# Designing a nanobody against a Pseudonocardia excisionase family protein

Our target is an excisionase family DNA binding protein from Pseudonocardia.

Target sequence: MSSCGSSASNRIDPVADRAEHAAVGRPDDQPLLTTAELARRLNVTSGTVQRWVRTGRIRPTLVTPGNQFRFNLDDVLEQLSQPRKRPD

Starting nanobody: QVQLQESGGGLVQAGGSLRLSCAASAALSANTLTGWYRQAPGKERAAAAAALGPGYQIAADSVKGRFTISRDNAKNTVYLQMNSLKPEDTAVYYCAAISLLDLDYRYWGQGTQVTVSS

Predicted starting complex, target first:
């Protein structure tokens, strides 16, 4: 149970930051995408996606042992939808 | 500059449906993220749903399964289909367009009121 950091729970639970629940059951369960797959889905280049990560505009869902990024498309779209408010 | 104009808001009974339209003054490229945001009285504006391209969209948990975005590129128009409406969906709804090539440019419409009565 103590894997991947803080299991969370849902919304009001103290561990709800995130997503410790890899939930199954909703049709919107989404596979993780590589940088190239994300770029194709967003109709941008892989270089653009790499720049977003480098500049902190999005964060990958995980980094594989081979140092490759993986992304959840919903999370990326949500991050891109937020105004760039403050860096701290 | 792109201008966005929302329409289609109004008064609807709970359980009903409404379709909002967002007309853009210029063509929306395939790498433009479009979104619908809403602001209820006394609350901050929050994202309700966003879409990119012809088949992919996300929605806030509170509207997931009930709100769907579609886009007609020939008409430069984005739609928000709202089904199974609830009184808590009452808000001013805003269309936004965000260029994925320049994320600092974000365009907003003027808003359209949606009121859901019980």
């Amino acid at each position: 149970m103590s894997s991947c950091g803080s299991s969370a729970s849902n919304r009001i639970d103290p561990v709800a930051d995130r997503a410790e629940h890899a939930a199954v059951g909703r049709p919107d369960d989404q596979p993780l995408l590589t940088t190239a797959e994300l770029a194709r889905r967003l109709n941008v280049t892989s270089g653009t996606v790499q720049r977003w990560v480098r500049t902190g505009r999005i964060r990958p869902t995980l980094v594989t042992p081979g140092n490759q990024f993986r992304f959840n498309l919903d999370d990326v779209l949500e991050q891109l939808s937020q105004p760039r408010k403050r860096p701290d | 500059q792109v201008q966005l104009q929302e329409s289609g808001g109004g008064l609807v009974q709970a359980g009903g449906s409404l379709r909002l339209s967002c007309a853009a003054s210029a063509a929306l490229s395939a790498n433009t993220l479009t979104g619908w945001y809403r602001q209820a009285p006394g609350k901050e504006r929050a994202a309700a749903a966003a879409a990119l391209g012809p088949g992919y969209q996300i929605a806030a948990d509170s509207v997931k399964g009930r709100f769907t975005i579609s886009r007609d590129n020939a008409k430069n128009t984005v739609y928000l289909q709202m089904n199974s409406l609830k009184p808590e969906d009452t808000a001013v709804y805003y269309c936004a367009a965000i260029s994925l090539l320049d994320l600092d440019y974000r365009y907003w419409g003027q808003g359209t009121q949606v009121t859901v009565s019980s």

Every structure and effect we discuss is a model's prediction, untested by experiment.

1. We begin with R106L in the nanobody's CDR3, numbering sequentially along each chain. In silico it performs about the same as the starting design. Neither version has a reliably placed complex, so we have no contacts to compare, and trading this positive charge for a hydrophobic side chain is not enough to produce one. The starting design remains the incumbent, our best so far.

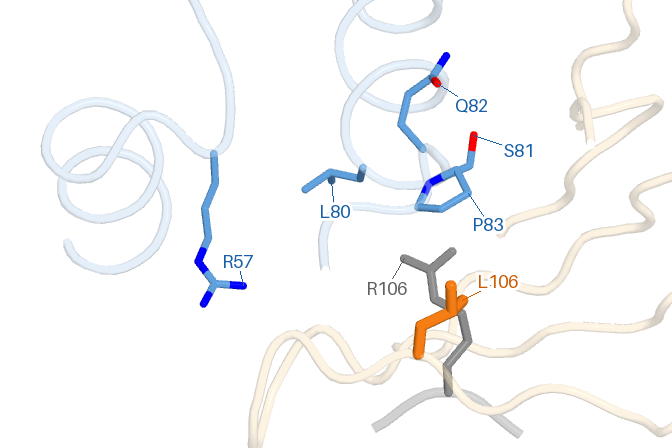
R106L is shown with the old side chain in gray, the new one in orange, and target residues Arg57, Leu80, Ser81, Gln82 and Pro83 in blue. Dashes in these pictures mark polar contacts in a single prediction; the text counts only contacts that most of the models share.

2. Next comes N31R in CDR1, which leaves the predicted stability of the complex essentially unchanged. A small neutral amide becomes a long, positively charged side chain, but the model still cannot say where the nanobody sits. We keep the starting sequence.

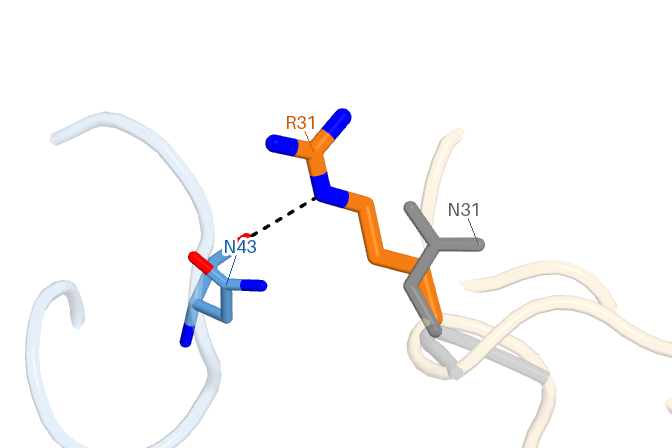
N31R appears beside target Asn43, with the old binder laid onto the new pose.

3. D104S, in CDR3, comes out level with the incumbent in silico. Serine removes a negative charge and leaves a small hydroxyl group. With the docking uncertain both before and after, we have no contacts to interpret, and Asp104 stays.

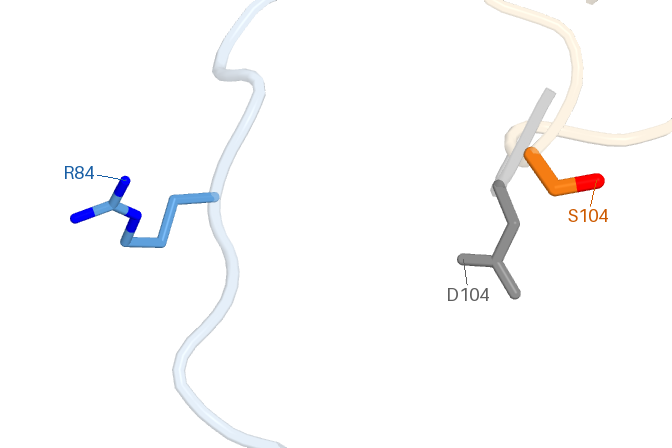
D104S is shown with target Arg84.

4. Now we take N31M+R106P, in CDR1 and CDR3, and the pair outperforms the incumbent in silico. For the first time there is a defined interface: binder Met31 rests against Asn43 in a target loop, while binder Pro106 grazes target Arg84. Methionine offers a flexible nonpolar surface, and proline restricts the backbone while removing a positive charge near a target arginine. Either could help, although losing that charge was not sufficient in step 1. We cannot divide the credit, and both mutations go forward.

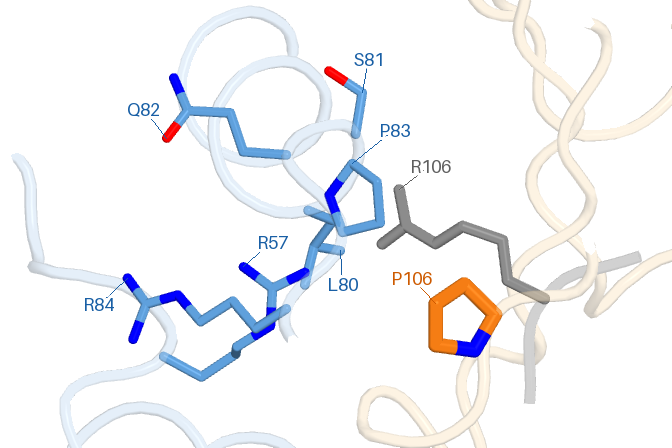
R106P is shown with target Arg57 and the stretch from Leu80 to Arg84.

5. Y56I+I98V+P106W, one mutation in CDR2 and two in CDR3, is predicted to stabilize the complex. Binder Tyr56 lay against the target's helical Leu73 and Leu77, whereas Ile56 meets Leu42 and Leu77. Binder Val98 gives up the contact that Ile98 made with target Ser81. Binder Trp106 lays its broad ring against target Gln82 and Pro83, a plausible gain because aromatic rings pair well with proline. The whole pose also shifts. Binder Leu100 gains a backbone hydrogen bond to target Trp52 and contact with Leu80, and binder Leu101 gains a backbone hydrogen bond to target Arg51. Meanwhile binder Met31, Leu33 and Tyr37 lose their packing against target Asn43, Leu80 and Ser81, respectively. No single mutation can claim the result, and all three enter the incumbent.

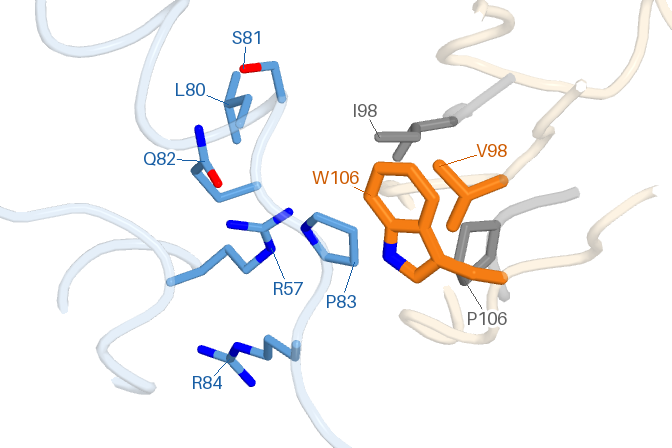
P106W and I98V are drawn with target Arg57 and Leu80 through Arg84.

6. With L33S in CDR1, the design underperforms in silico by a wide margin. In the incumbent, binder Leu33 only brushes Leu80 and Ser81 on a target helix, yet with serine the nanobody no longer has a dependable position at all. Such light contacts do not readily explain so large a loss. Perhaps leucine supports the neighboring binder loops, or supplies a nonpolar surface that small, polar serine cannot. We retain Leu33.

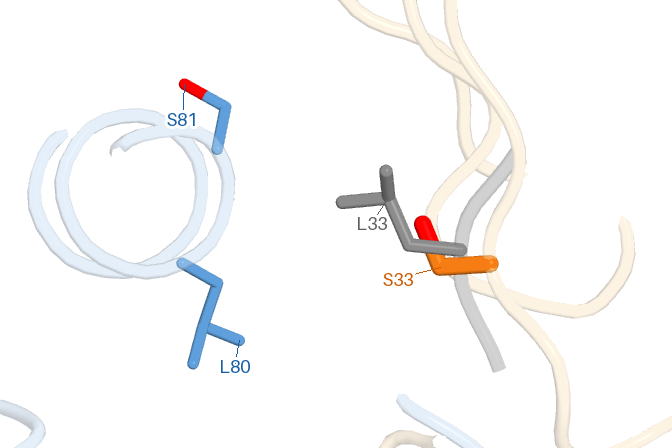
L33S appears near target Leu80 and Ser81, with the variant laid onto the earlier design's pose.

7. M31N restores the original CDR1 residue, and it outperforms the incumbent in silico. Binder Met31 had been left without a steady partner, whereas Asn31 nestles against target Asn43, where a short polar amide may be the better match. The pose moves again: binder Leu33 regains its packing against target Leu80, and binder Ile58 meets target Asp74 and Glu78. The contacts that binder Leu100 and Leu101 gained in step 5 disappear. This becomes the incumbent, and it shows why a mutation that arrives in a successful pair deserves a second look once its surroundings change.

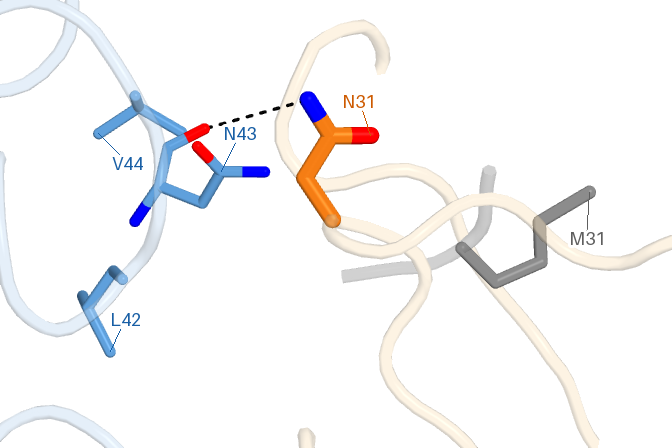
M31N is shown with target Leu42, Asn43 and Val44, with the old binder laid onto the new pose.

8. The CDR3 mutation L103V is predicted to destabilize the complex. Binder Leu103 spans target Trp52, Arg57 and Leu80, while valine keeps the first two and loses Leu80. Both side chains are hydrophobic, so the likely issue is reach: valine is a carbon shorter and seems unable to bridge this patch. Leu103 stays.

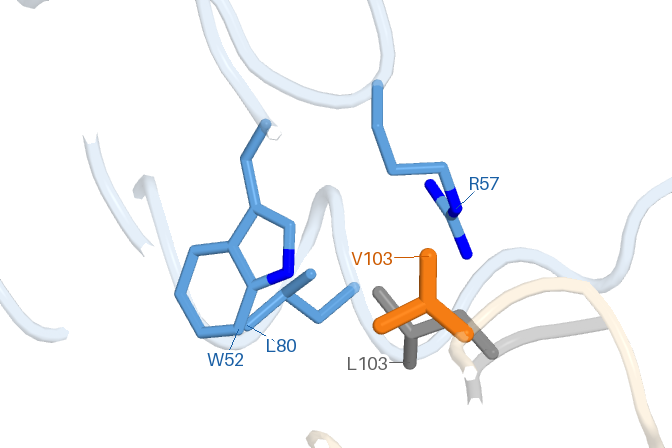
L103V is drawn among target Trp52, Arg57 and Leu80.

9. Three CDR1 mutations arrive together in A30H+N31S+L33E, which underperforms severely in silico. In the incumbent, binder Ala30 and Asn31 lie by target Asn43, the alanine only lightly, and binder Leu33 sits against target Leu80 and Ser81. The variant cannot be placed reliably. A charged glutamate facing a target leucine is a reasonable suspect, especially after step 6, but the other two mutations may contribute. None is kept.

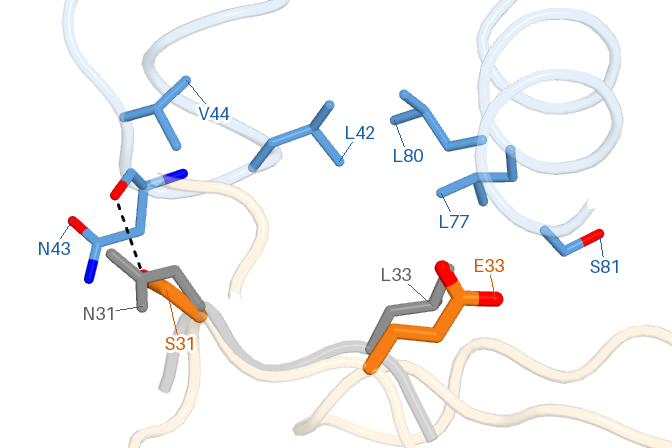
L33E and N31S are shown with target Leu42 through Val44, Leu77, Leu80 and Ser81.

10. For L101N in CDR3, the prediction is essentially neutral. Binder Leu101 only skims target Val44 and Thr48, and asparagine does the same. This side chain probably lies at the rim of the interface, where changing from nonpolar to polar costs little. The incumbent keeps its leucine.

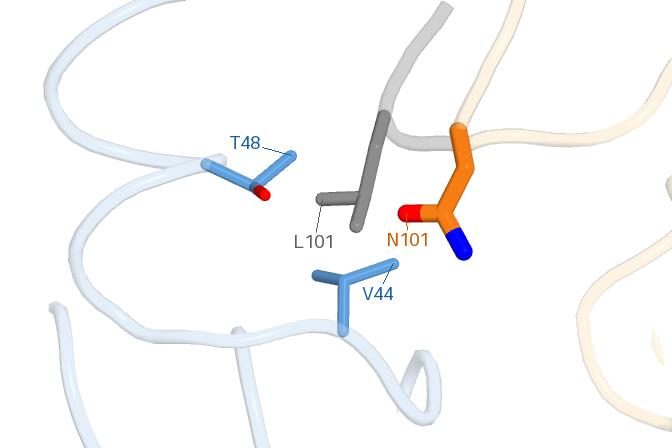
L101N appears beside target Val44 and Thr48.

11. A30P+D104E+W106Q, spanning CDR1 and CDR3, is predicted to destabilize the complex greatly. The incumbent has a salt bridge from binder Asp104 to target Arg84, and binder Trp106 covers target Ser81, Gln82 and Pro83. The variant has no trustworthy docking arrangement. Glutamate keeps the charge but changes its reach, glutamine gives up the aromatic surface, and proline may distort CDR1 near target Asn43. Any of these could be responsible, and we discard all three.

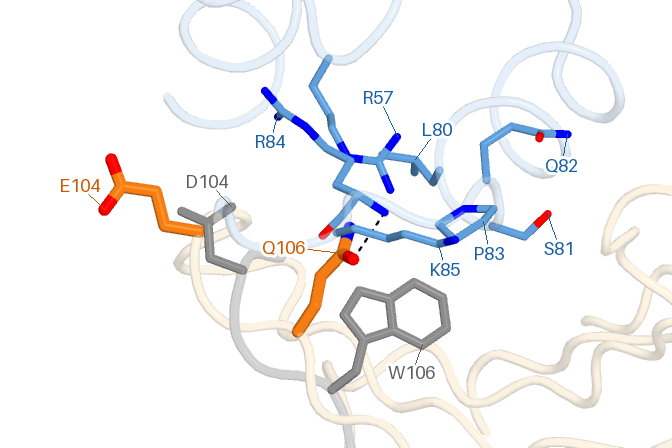
W106Q and D104E are drawn with target Arg57 and Leu80 through Lys85.

12. A30L+L52Y+L103Y enlarges one side chain in each CDR, and in silico it underperforms heavily. Binder Leu30 loses alanine's faint contact with target Asn43. Binder Tyr52 stays against target Leu42 and adds a hydrogen bond to its backbone. Binder Tyr103 keeps target Arg57 and Leu80, hydrogen bonding to the latter's backbone, but loses target Trp52. Nearby, binder Leu100 trades target Val44 for Leu80. The new hydrogen bonds may fail to repay the disturbed hydrophobic fit, though we cannot isolate a cause. The incumbent stands.

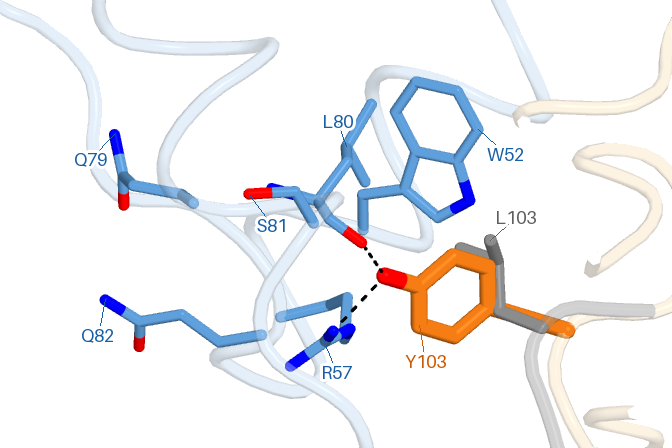
L103Y is shown with target Trp52, Arg57 and Gln79 through Gln82.

13. Q57S, in CDR2, roughly ties with the incumbent in silico. Whether glutamine or serine, this binder residue makes only glancing contact with Asp74 and Leu77 on a target helix. Its length therefore seems to matter little, and we continue with Gln57.

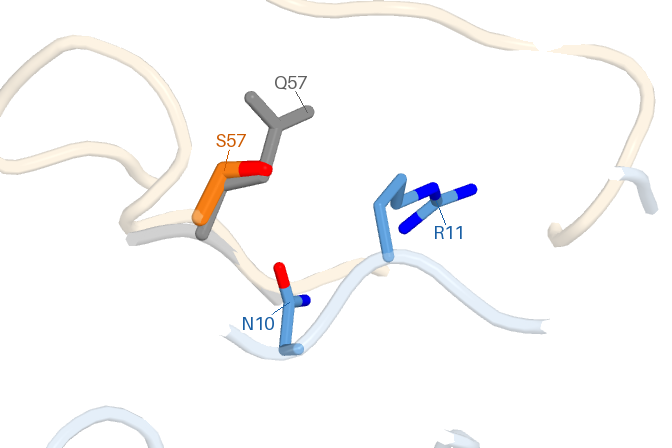
Q57S is drawn with target Asn10 and Arg11, with the old binder laid onto the new pose.

14. The model predicts that A30S+L52N, in CDR1 and CDR2, destabilizes the complex. Binder Ser30 turns a light touch on target Asn43 into a hydrogen bond. Binder Asn52 hydrogen bonds to the backbone of target Arg41 but gives up leucine's packing against target Leu42. Binder Leu100 also recovers its backbone hydrogen bond to target Trp52 and its contact with Leu80. Polar groups must shed water to form such bonds, so these gains may be worth less than the lost contact between leucines. Neither mutation is tested alone, and neither goes forward.

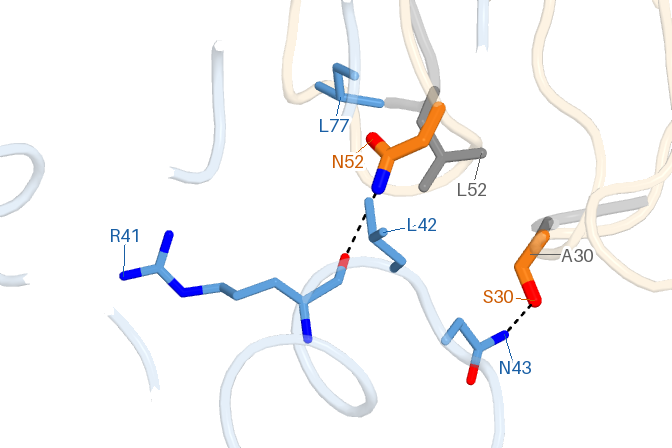
L52N and A30S appear with target Arg41, Leu42, Asn43 and Leu77.

15. I56F+L100W puts aromatic rings into CDR2 and CDR3, and the result underperforms sharply in silico. In the incumbent, binder Ile56 leans on target Leu77, and binder Leu100 fits against target Val44 and Trp52. With the larger rings, the model finds no convincing placement. The replacements are still hydrophobic, which suggests a problem of size or shape at one or both sites. We keep Ile56 and Leu100.

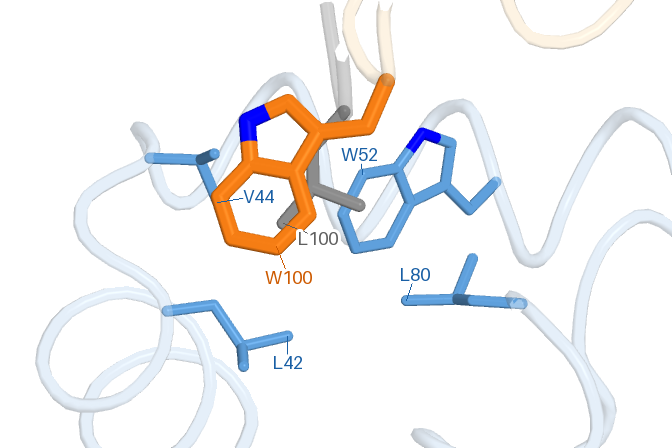
L100W is shown among target Leu42, Val44, Trp52 and Leu80.

16. L33Y+L52M, in CDR1 and CDR2, is predicted to destabilize the complex substantially. The incumbent sets binder Leu33 against target Leu80 and Ser81 and binder Leu52 against target Leu42, whereas the variant's position is unresolved. Tyrosine may be too bulky beside the helix, and flexible methionine may not reproduce leucine's branched shape. Their effects cannot be separated, and both leucines stay.

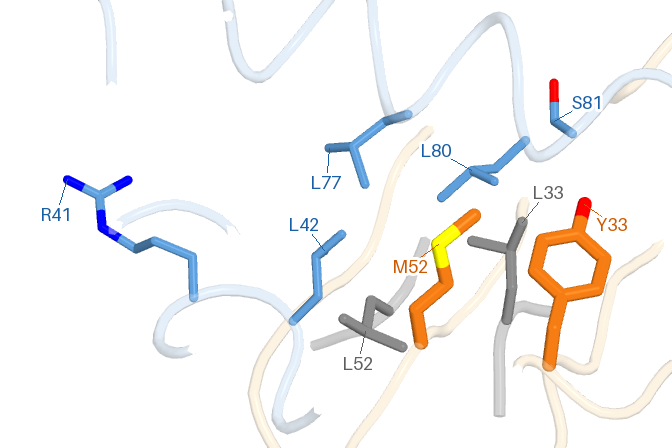
L52M and L33Y are drawn with target Arg41, Leu42, Leu77, Leu80 and Ser81.

The best design overall is the incumbent from step 7, which differs from the start by Y56I+I98V+R106W. It far outperforms the starting nanobody in silico, and the model has moderate confidence in its interface.

Final nanobody: QVQLQESGGGLVQAGGSLRLSCAASAALSANTLTGWYRQAPGKERAAAAAALGPGIQIAADSVKGRFTISRDNAKNTVYLQMNSLKPEDTAVYYCAAVSLLDLDYWYWGQGTQVTVSS

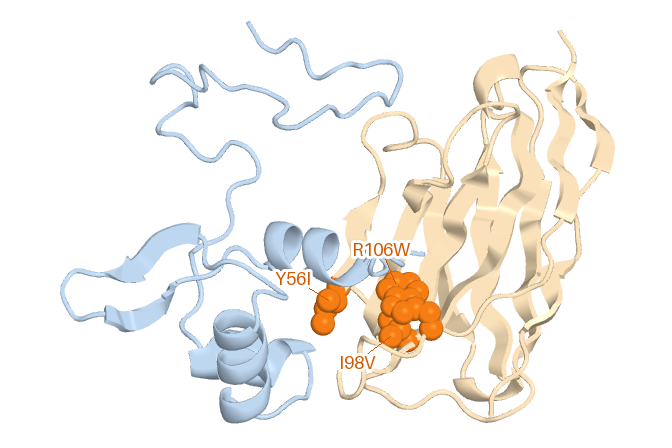
The whole final complex is shown with the target in pale blue, the binder in pale orange, and the side chains that differ from the start as orange spheres.

So what does this target want from a binder? The predictions favor medium-sized, branched hydrophobic side chains against its helices and nearby loops. Binder Leu33 meets target Leu80 and Ser81, and binder Leu103 bridges target Trp52, Arg57 and Leu80. Single mutations support both of these leucines. Binder Leu52 covers target Leu42, binder Ile56 and Ile58 share target Leu77, and binder Leu100 meets target Val44 and Trp52. Here our evidence comes from combined mutations or, for Ile58, from modelled contacts alone.

Around that core, the predictions favor binder Asn31 over methionine beside target Asn43. The best design also offers acidic Asp104 to target Arg84 and gathers aromatic Trp106 and the framework's Tyr37 and Trp108 around target Pro83, with Tyr37 hydrogen bonding to the backbone of target Ser81, although these contributions are not isolated. Binder positions 57 and 101 tolerate the polar replacements tried. The predictions argue against shortening Leu103 or making position 33 polar and, less directly, against crowding the core with larger rings or giving up hydrophobic fit for extra hydrogen bonds.